# Mutations in a minibinder against an Arcanobacterium PemK/MazF toxin

Target, a type II toxin-antitoxin system PemK/MazF family toxin from Arcanobacterium: MNIWNRLTHTVVDIGKQTLTSAFKSSSSTTKKRQPRRVQPRQQTLPGPNQPACEYNLRQLGLPEFSYRPVRDATPDPGEVVWTWVPYEENDGRGKDRPVLVVAMYGPDHVVFAQTTSQDHDHDAQDEARWGRYWMDIGSGNWDAQHRPSEVRLNRLMITHINQIRRTGGQLDQAIFARVIAAIKHYLR

Starting design, an 88-residue minibinder: NDDDDLLLVRIIIRLLDDDDEIVTLEFEIPIRALDDDGNGIQFITGRNDDGIDFDVAVFRSNDNYVIVIFFSFEGEDYEVTVTIPVPQ

Computed backbone of the complex, before any changes:
Amino acid sequence: MNIWNRLTHTVVDIGKQTLTSAFKSSSSTTKKRQPRRVQPRQQTLPGPNQPACEYNLRQLGLPEFSYRPVRDATPDPGEVVWTWVPYEENDGRGKDRPVLVVAMYGPDHVVFAQTTSQDHDHDAQDEARWGRYWMDIGSGNWDAQHRPSEVRLNRLMITHINQIRRTGGQLDQAIFARVIAAIKHYLR
Amino acid sequence: NDDDDLLLVRIIIRLLDDDDEIVTLEFEIPIRALDDDGNGIQFITGRNDDGIDFDVAVFRSNDNYVIVIFFSFEGEDYEVTVTIPVPQ
Repeated sequence: MNIWNRLTHTVVDIGKQTLTSAFKSSSSTTKKRQPRRVQPRQQTLPGPNQPACEYNLRQLGLPEFSYRPVRDATPDPGEVVWTWVPYEENDGRGKDRPVLVVAMYGPDHVVFAQTTSQDHDHDAQDEARWGRYWMDIGSGNWDAQHRPSEVRLNRLMITHINQIRRTGGQLDQAIFARVIAAIKHYLR
Repeated sequence: NDDDDLLLVRIIIRLLDDDDEIVTLEFEIPIRALDDDGNGIQFITGRNDDGIDFDVAVFRSNDNYVIVIFFSFEGEDYEVTVTIPVPQ
């Protein structure tokens, strides 16, 4: 007796033309950053008055992703919120931007992926370098002009909930599911 | 005891390789039943018998499971969405 309750078999045919037009992107690039330095076993989490920092997967492990965009006292996974995001150079510069909450970390922190709307200054250059690592997420209340937005798939950050300004904006379940599966794929 | 909340879904994907030959890839995805609370997404990471890593998200939409699978093959990334009815 099969101990699984039910077995479902699905066949999907994907032709070259469909894959080329629907899924194929420019060549996949591995990370463009320098190799990571060896770091202490535990990452120090940013305090309530400190900016976000990179989420160190080696020290903290893969986040416990979830989808829970409900109105309660804390920002929840699935919401798009505003916070200060340091530039990758980590030189004290950064900018306030919308971000997607992808997971909680303990009682006081969230893990997020940054977003961008159509950025008038440098999006074309960023798309040329990061094209397959950005995914369209549509528009919503996180942008006053409701411009289409994209989420970055290959960089996670962590911040204290006190650094977050909520918008009431959230992703649909289907879009969030795609984003997380893609993030997991590219952070592999 | 049987576990009536667990489904085994086999997704079979045919695609063209670098030599324009048809390749068939199989992915076996164990799905826990997703109750109707509206916010459940199941995230699954695995590797198939051909050594291809994959990442899956599964959620329920009405009377269907929607399964999104990501994998790479020969340097190309693939995203495939499959919808199956929730078994009675």

The site had two main parts. In one, binder strands 3 to 6 and a nearby loop covered the target's C-terminal helix, from Q173 to Y186, along with target F65, Y67 and R188. In the other, the binder's first strand and the loop preceding it lay against the target's N-terminal segment, touching W4, V11 and K16.

All structures were predicted, and every binding outcome was computed from their interfaces rather than measured. Each variant carried one binder mutation and was compared with the parent sequence, meaning the best design up to that point.

## D3N

Binder D3, in the N-terminal loop, had no consistent contact with the target. Replacing it with asparagine left predicted binding essentially unchanged, and the starting design remained the parent sequence. The new amide only grazed target N5, so the charge at this peripheral position probably mattered little.

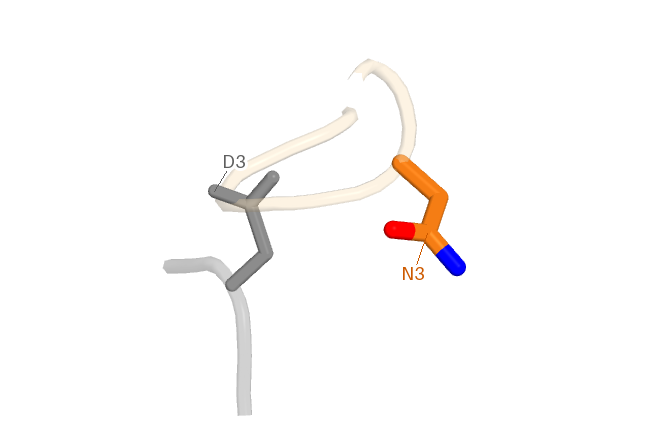
D3N, with the old binder superposed on the new pose and no target residue near enough to draw; close-ups show the old side chain in gray, the new one in orange and target residues in blue. Only one of the repeated predictions is pictured each time, with dashes for its possible hydrogen bonds; the text counts only contacts that most of the models share.

## A57R

On binder strand 4, the methyl group of A57 rested against A177 of the target helix. With arginine in its place, the modelled interface deteriorated sharply, and the mutation was dropped. The variant could not be placed on the target with confidence, so no new contacts could be assigned. Two facing alanines allow a sheet and a helix to approach closely, and a long, charged side chain probably had no room between them.

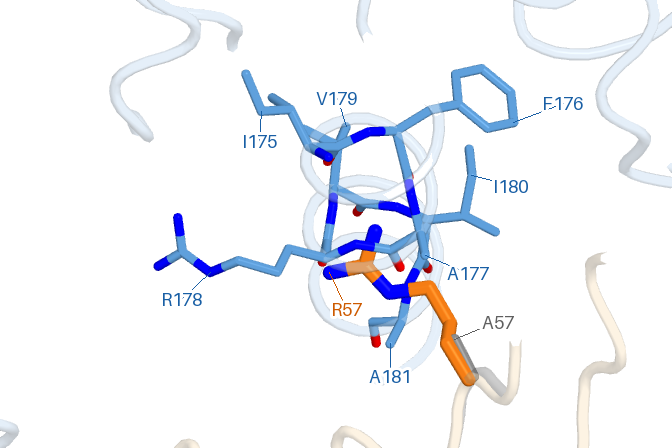
A57R, with the variant superposed on the earlier design's pose, beside target residues I175 to A181.

## A57L

The same alanine, facing target A177, was next changed to leucine. This produced a large predicted loss, and A57 was retained. Again, no reliable binding arrangement emerged. Leucine is uncharged and hydrophobic, so the two substitutions together suggested that size was the main constraint at this position.

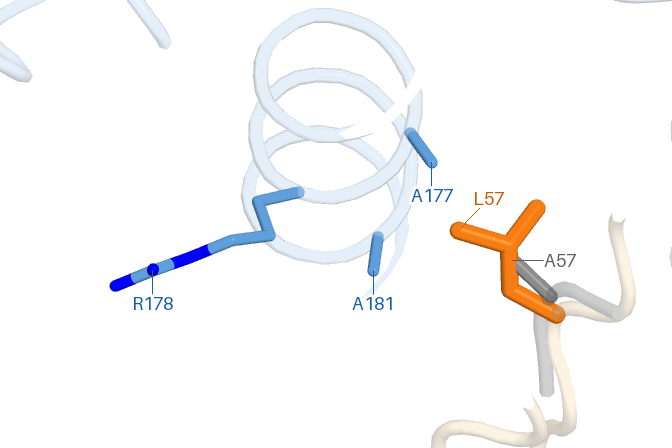
A57L with target A177, R178 and A181.

## I44E

Binder I44, on strand 3, made only marginal contact with target K184. The glutamate variant was predicted to bind more weakly and was not kept.

E44 remained in marginal contact with K184 and formed no salt bridge, despite their opposite charges. The pose shifted, removing the backbone hydrogen bond from binder G38 to target Q173 and the salt bridge from binder D77 to target R132, while packing appeared on target H9 and I14. Glutamate favors strands less than isoleucine does and may have unsettled the sheet, although the local contacts did not establish a cause.

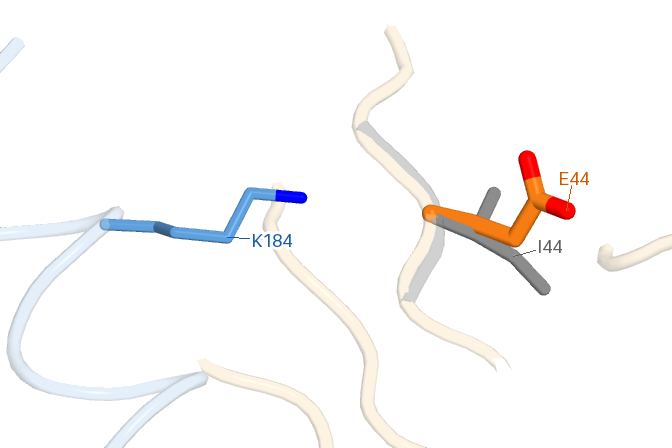
I44E with target K184.

## L16I

Binder L16, on strand 1, packed against target K16, whose side chain offers a hydrocarbon stem beneath its charged tip. Predicted affinity fell when the leucine became isoleucine, so the parent sequence stood.

I16 only brushed target I14, G15 and K16. The binder shifted, and its residues D5, L6 and L7 made new contacts with target W4 and N5, which evidently did not compensate. Isoleucine has the same composition as leucine but branches closer to the backbone, a shape that may have been less able to lie along the lysine.

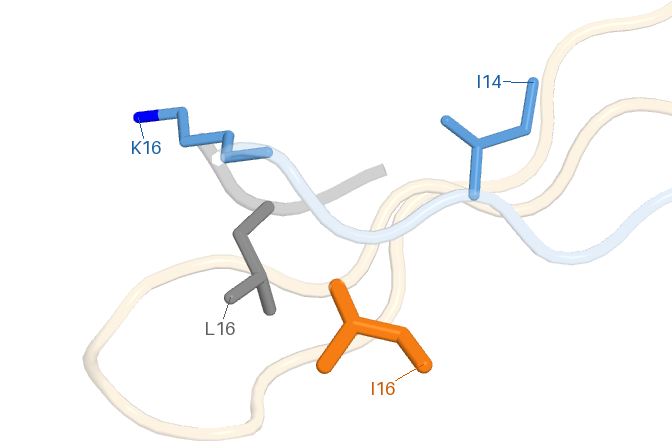
L16I with target I14 and K16.

## N39Q

Binder N39 occupied a loop that lightly touched target Y67, P69 and Q173. Lengthening it to glutamine gave a predicted gain, and this variant became the parent sequence.

Q39 kept those light contacts and also reached target V70. Elsewhere, binder L15 and Y78 gained packing on target I14, while the G38 backbone hydrogen bond to target Q173 disappeared. The extra methylene may have let the amide fit better beside the target loop. However, its contacts remained tenuous and did not by themselves account for the gain.

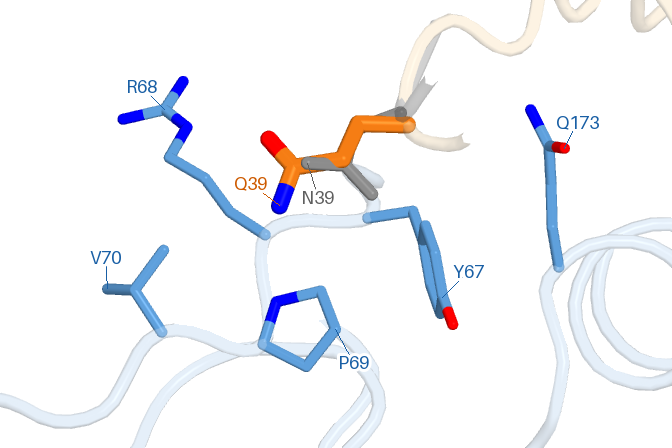
N39Q with target Y67, R68, P69, V70 and Q173.

## F54E

Binder F54, on strand 4, was hydrogen-bonded through its backbone to target R188. Glutamate at this position made no appreciable difference to predicted binding and was not adopted.

E54 preserved the hydrogen bond but added no salt bridge to the arginine. In a shifted pose, binder F43 gained packing on target F176, and binder D17 lost a backbone hydrogen bond to target K16. Because the contact at position 54 used the main chain, it probably depended little on the side chain.

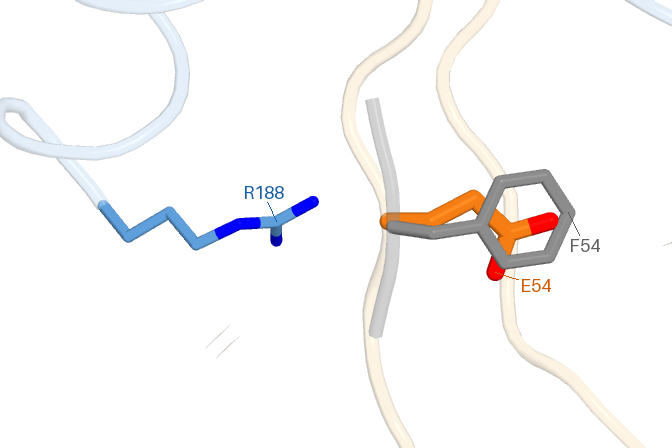
F54E with target R188.

## E76N

Binder E76, on strand 6, had formed a salt bridge with target K24 in the starting model, but had no persistent target contact in the current parent sequence. After mutation to asparagine, predicted affinity stayed about level, and the parent sequence was kept.

N76 likewise found no stable partner. The pose moved, and binder L7, R14 and L15 lost their packing on target R6, D13 and I14, respectively. The neutral result suggested that the earlier salt bridge was not an important feature of this interface.

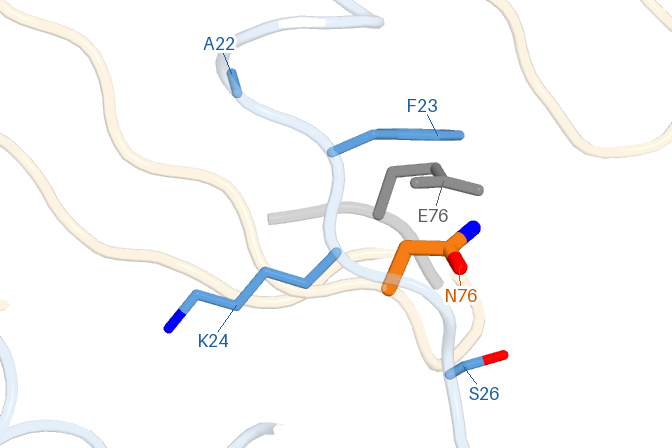
E76N with target A22, F23, K24 and S26.

## F43Y

Binder F43, on strand 3, lay against the hydrophobic target residues F65 and I180. Adding a hydroxyl to make tyrosine greatly reduced predicted binding, and phenylalanine was retained.

Y43 still touched I180, but now packed on target A177 in place of F65. The salt bridge between binder D53 and target R188 was lost, as were contacts from binder L15 and D17 to target I14 and K16. A hydroxyl needs both space and a hydrogen-bonding partner. This nonpolar patch probably offered neither, displacing the ring and disturbing the wider interface.

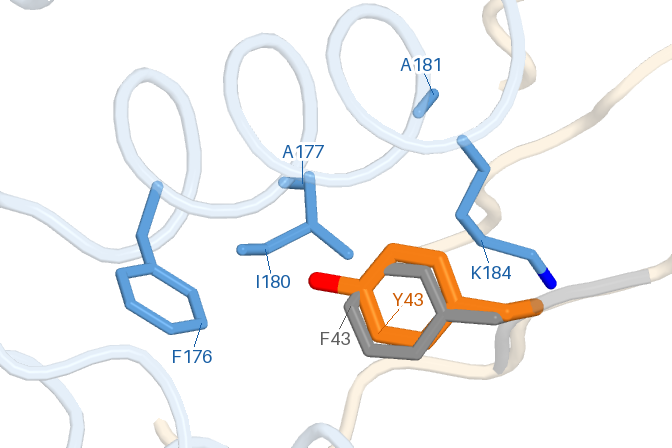
F43Y, with the old binder superposed on the new pose, beside target F176, A177, I180, A181 and K184.

## L6Q

In the parent sequence, binder L6 of the N-terminal loop barely reached target N5 and R6. The glutamine variant was predicted to bind about as well and was not carried forward.

The pose changed, leaving Q6 in faint contact with a different stretch of the target, K16 and Q17. Binder L15 and Y78 lost their packing on target I14, and binder D17 lost its hydrogen bond to target K16. That such rearrangement cost so little suggested a loosely positioned loop with no particular need for a hydrophobic residue here.

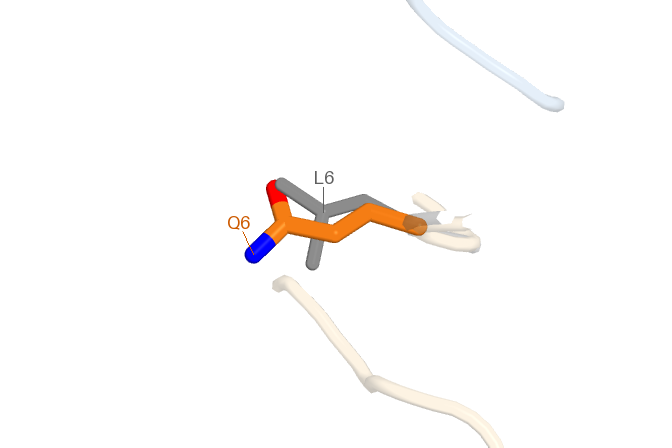
L6Q, with the old binder superposed on the new pose and no target residue close enough to be shown.

## L8R

Binder L8, on strand 1, packed on target L7 and formed backbone-to-backbone hydrogen bonds with target R6 and T8. The modelled interface deteriorated on substitution with arginine, and leucine stayed.

R8 preserved all of those local contacts, but the pose shifted. Binder L7 no longer packed on target R6, and binder L16 and D17 lost their contacts with target K16. A positive charge may have been unfavorable beside the target's nonpolar L7 and basic R6, although the contacts alone left the cause uncertain.

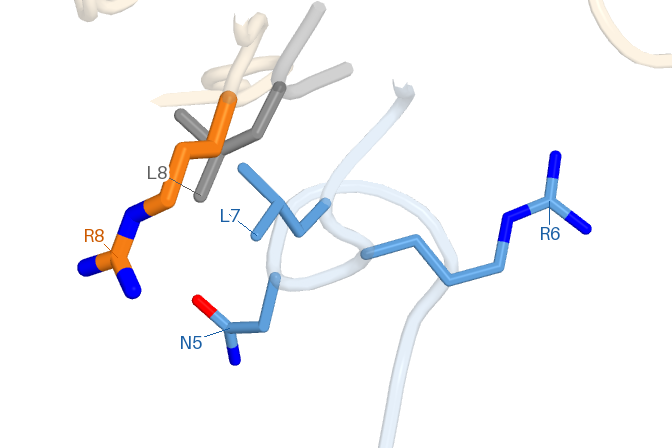
L8R with target N5, R6 and L7.

## L8Y

Binder L8, with its packing on target L7 and its main-chain bonds to target R6 and T8, was then changed to tyrosine. Predicted binding was effectively unchanged, and the parent sequence remained in place.

Y8 still packed on target L7, but the backbone hydrogen bonds were absent from the shifted pose. As with arginine, binder L7 and L16 lost their packing on target R6 and K16, so those losses alone could not explain the L8R result. Tolerance of a large, neutral ring pointed toward charge, rather than bulk, as the difficulty with arginine.

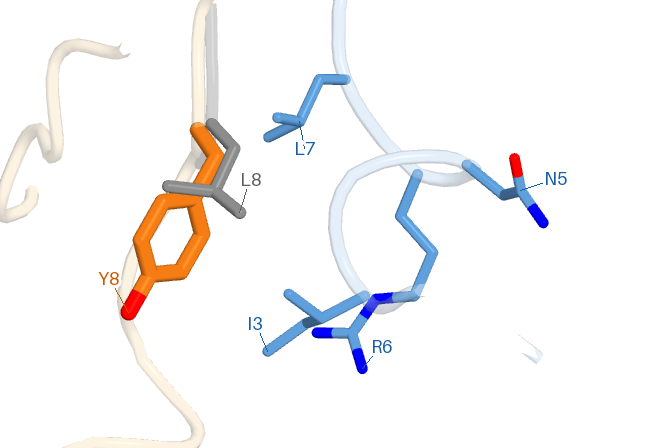
L8Y with target I3, N5, R6 and L7.

## F59Y

Binder F59, on strand 4, covered Q173, A174 and A177 of the target helix. With tyrosine here, the binder was predicted to bind more tightly, and the mutation joined N39Q in the parent sequence.

Y59 packed on the same residues, while binder V80 lost its packing on target I14. No new hydrogen bond appeared, so the contacts did not explain the gain. The surroundings, which included target Q173, were plausibly more polar than those of position 43 and better suited to a hydroxyl.

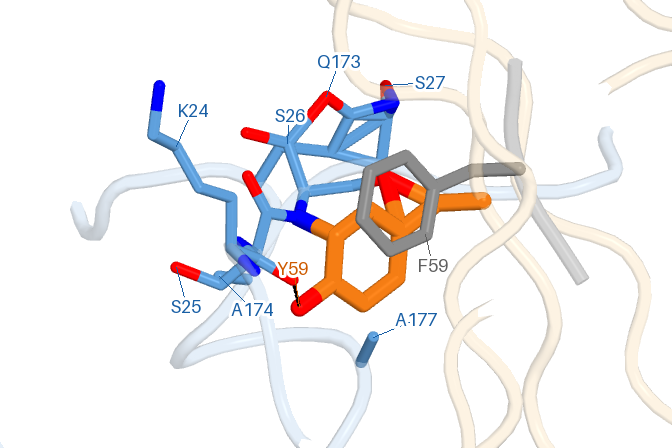
F59Y with target Q173, A174 and A177 and the segment from K24 to S27.

## I41W

Binder I41, in the loop before strand 3, packed against target Y67, Q173 and A177. Predicted affinity fell steeply with tryptophan, and the mutation was discarded. The prediction yielded no trustworthy pose from which to read contacts. The broad, rigid indole was probably too large for the space that isoleucine filled between the target's loop and helix.

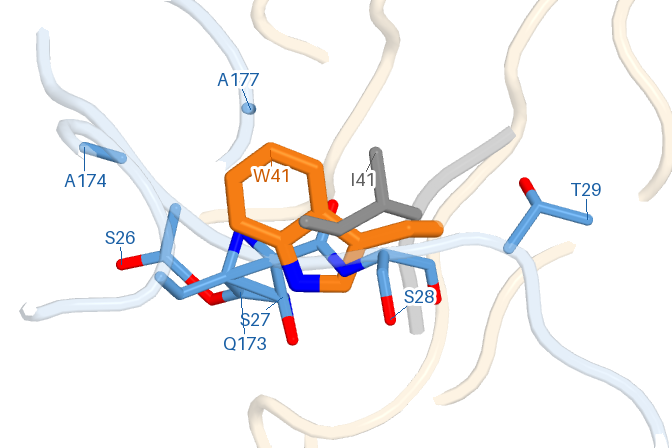
I41W, with the variant superposed on the earlier design's pose, beside target S26 to T29, Q173, A174 and A177.

## V82A

Binder V82, on strand 6, only skimmed target T10. Shortening it to alanine brought neither a clear predicted gain nor a loss, and valine was kept.

A82 lightly touched target T10 and V12. Binder V80 regained packing on target I14, while binder D77 lost its hydrogen bond to target Y186. The valine's methyl groups had apparently contributed little to the interface.

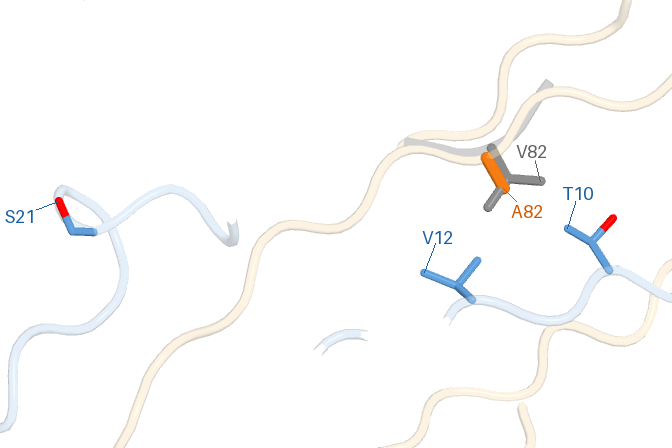
V82A with target T10, V12 and S21.

## Final design

The best design carried N39Q and F59Y and had this sequence: NDDDDLLLVRIIIRLLDDDDEIVTLEFEIPIRALDDDGQGIQFITGRNDDGIDFDVAVYRSNDNYVIVIFFSFEGEDYEVTVTIPVPQ

It was predicted to bind much more tightly than the starting design, and its interface was modelled with confidence. Binder strand 1 paired with the target's N-terminal strand, with R10, I12 and R14 forming backbone hydrogen bonds to target T8, T10, V12 and I14.

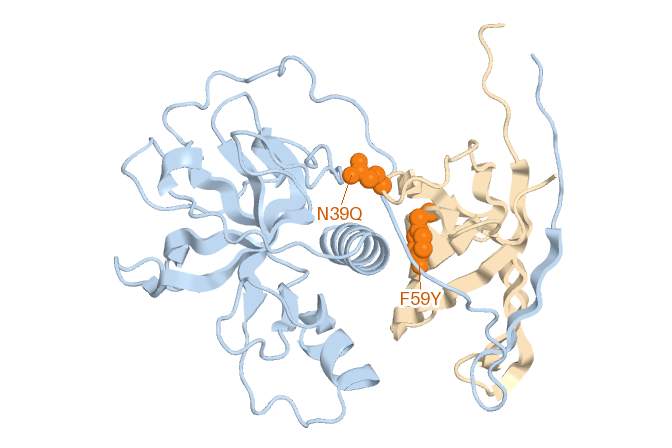
The whole final complex, with the target in pale blue, the binder in pale orange and side chains that differ from the starting design as orange spheres.

## What the predictions favor at this site

The predictions favored a close, largely nonpolar fit around target A177 and I180. The most sensitive binder positions were 57, which favored a small alanine; 41, which favored isoleucine over tryptophan; and 43, which favored an aromatic ring without a hydroxyl. Tyrosine was preferred at 59, over target Q173 and A174, and glutamine at 39, beside target Y67 to V70.

Other contacts persisted from the starting model to the final one, though their importance was not tested by mutation. Binder F70 covered target A181, A182 and H185. Acidic binder residues met target arginines, D53 and D55 at R188 and E79 at R178, while binder T45, S72 and D77 hydrogen-bonded to target K184, H185 and Y186.

Along the target's N-terminal segment, the models favored backbone pairing, leucine at binder position 16 and a neutral packing residue at 8. Binder positions 3, 6, 54, 76 and 82 tolerated the substitutions tried. The changes to avoid, by these predictions, were added bulk at 41 or 57, a hydroxyl at 43, isoleucine at 16, arginine at 8 and glutamate at 44.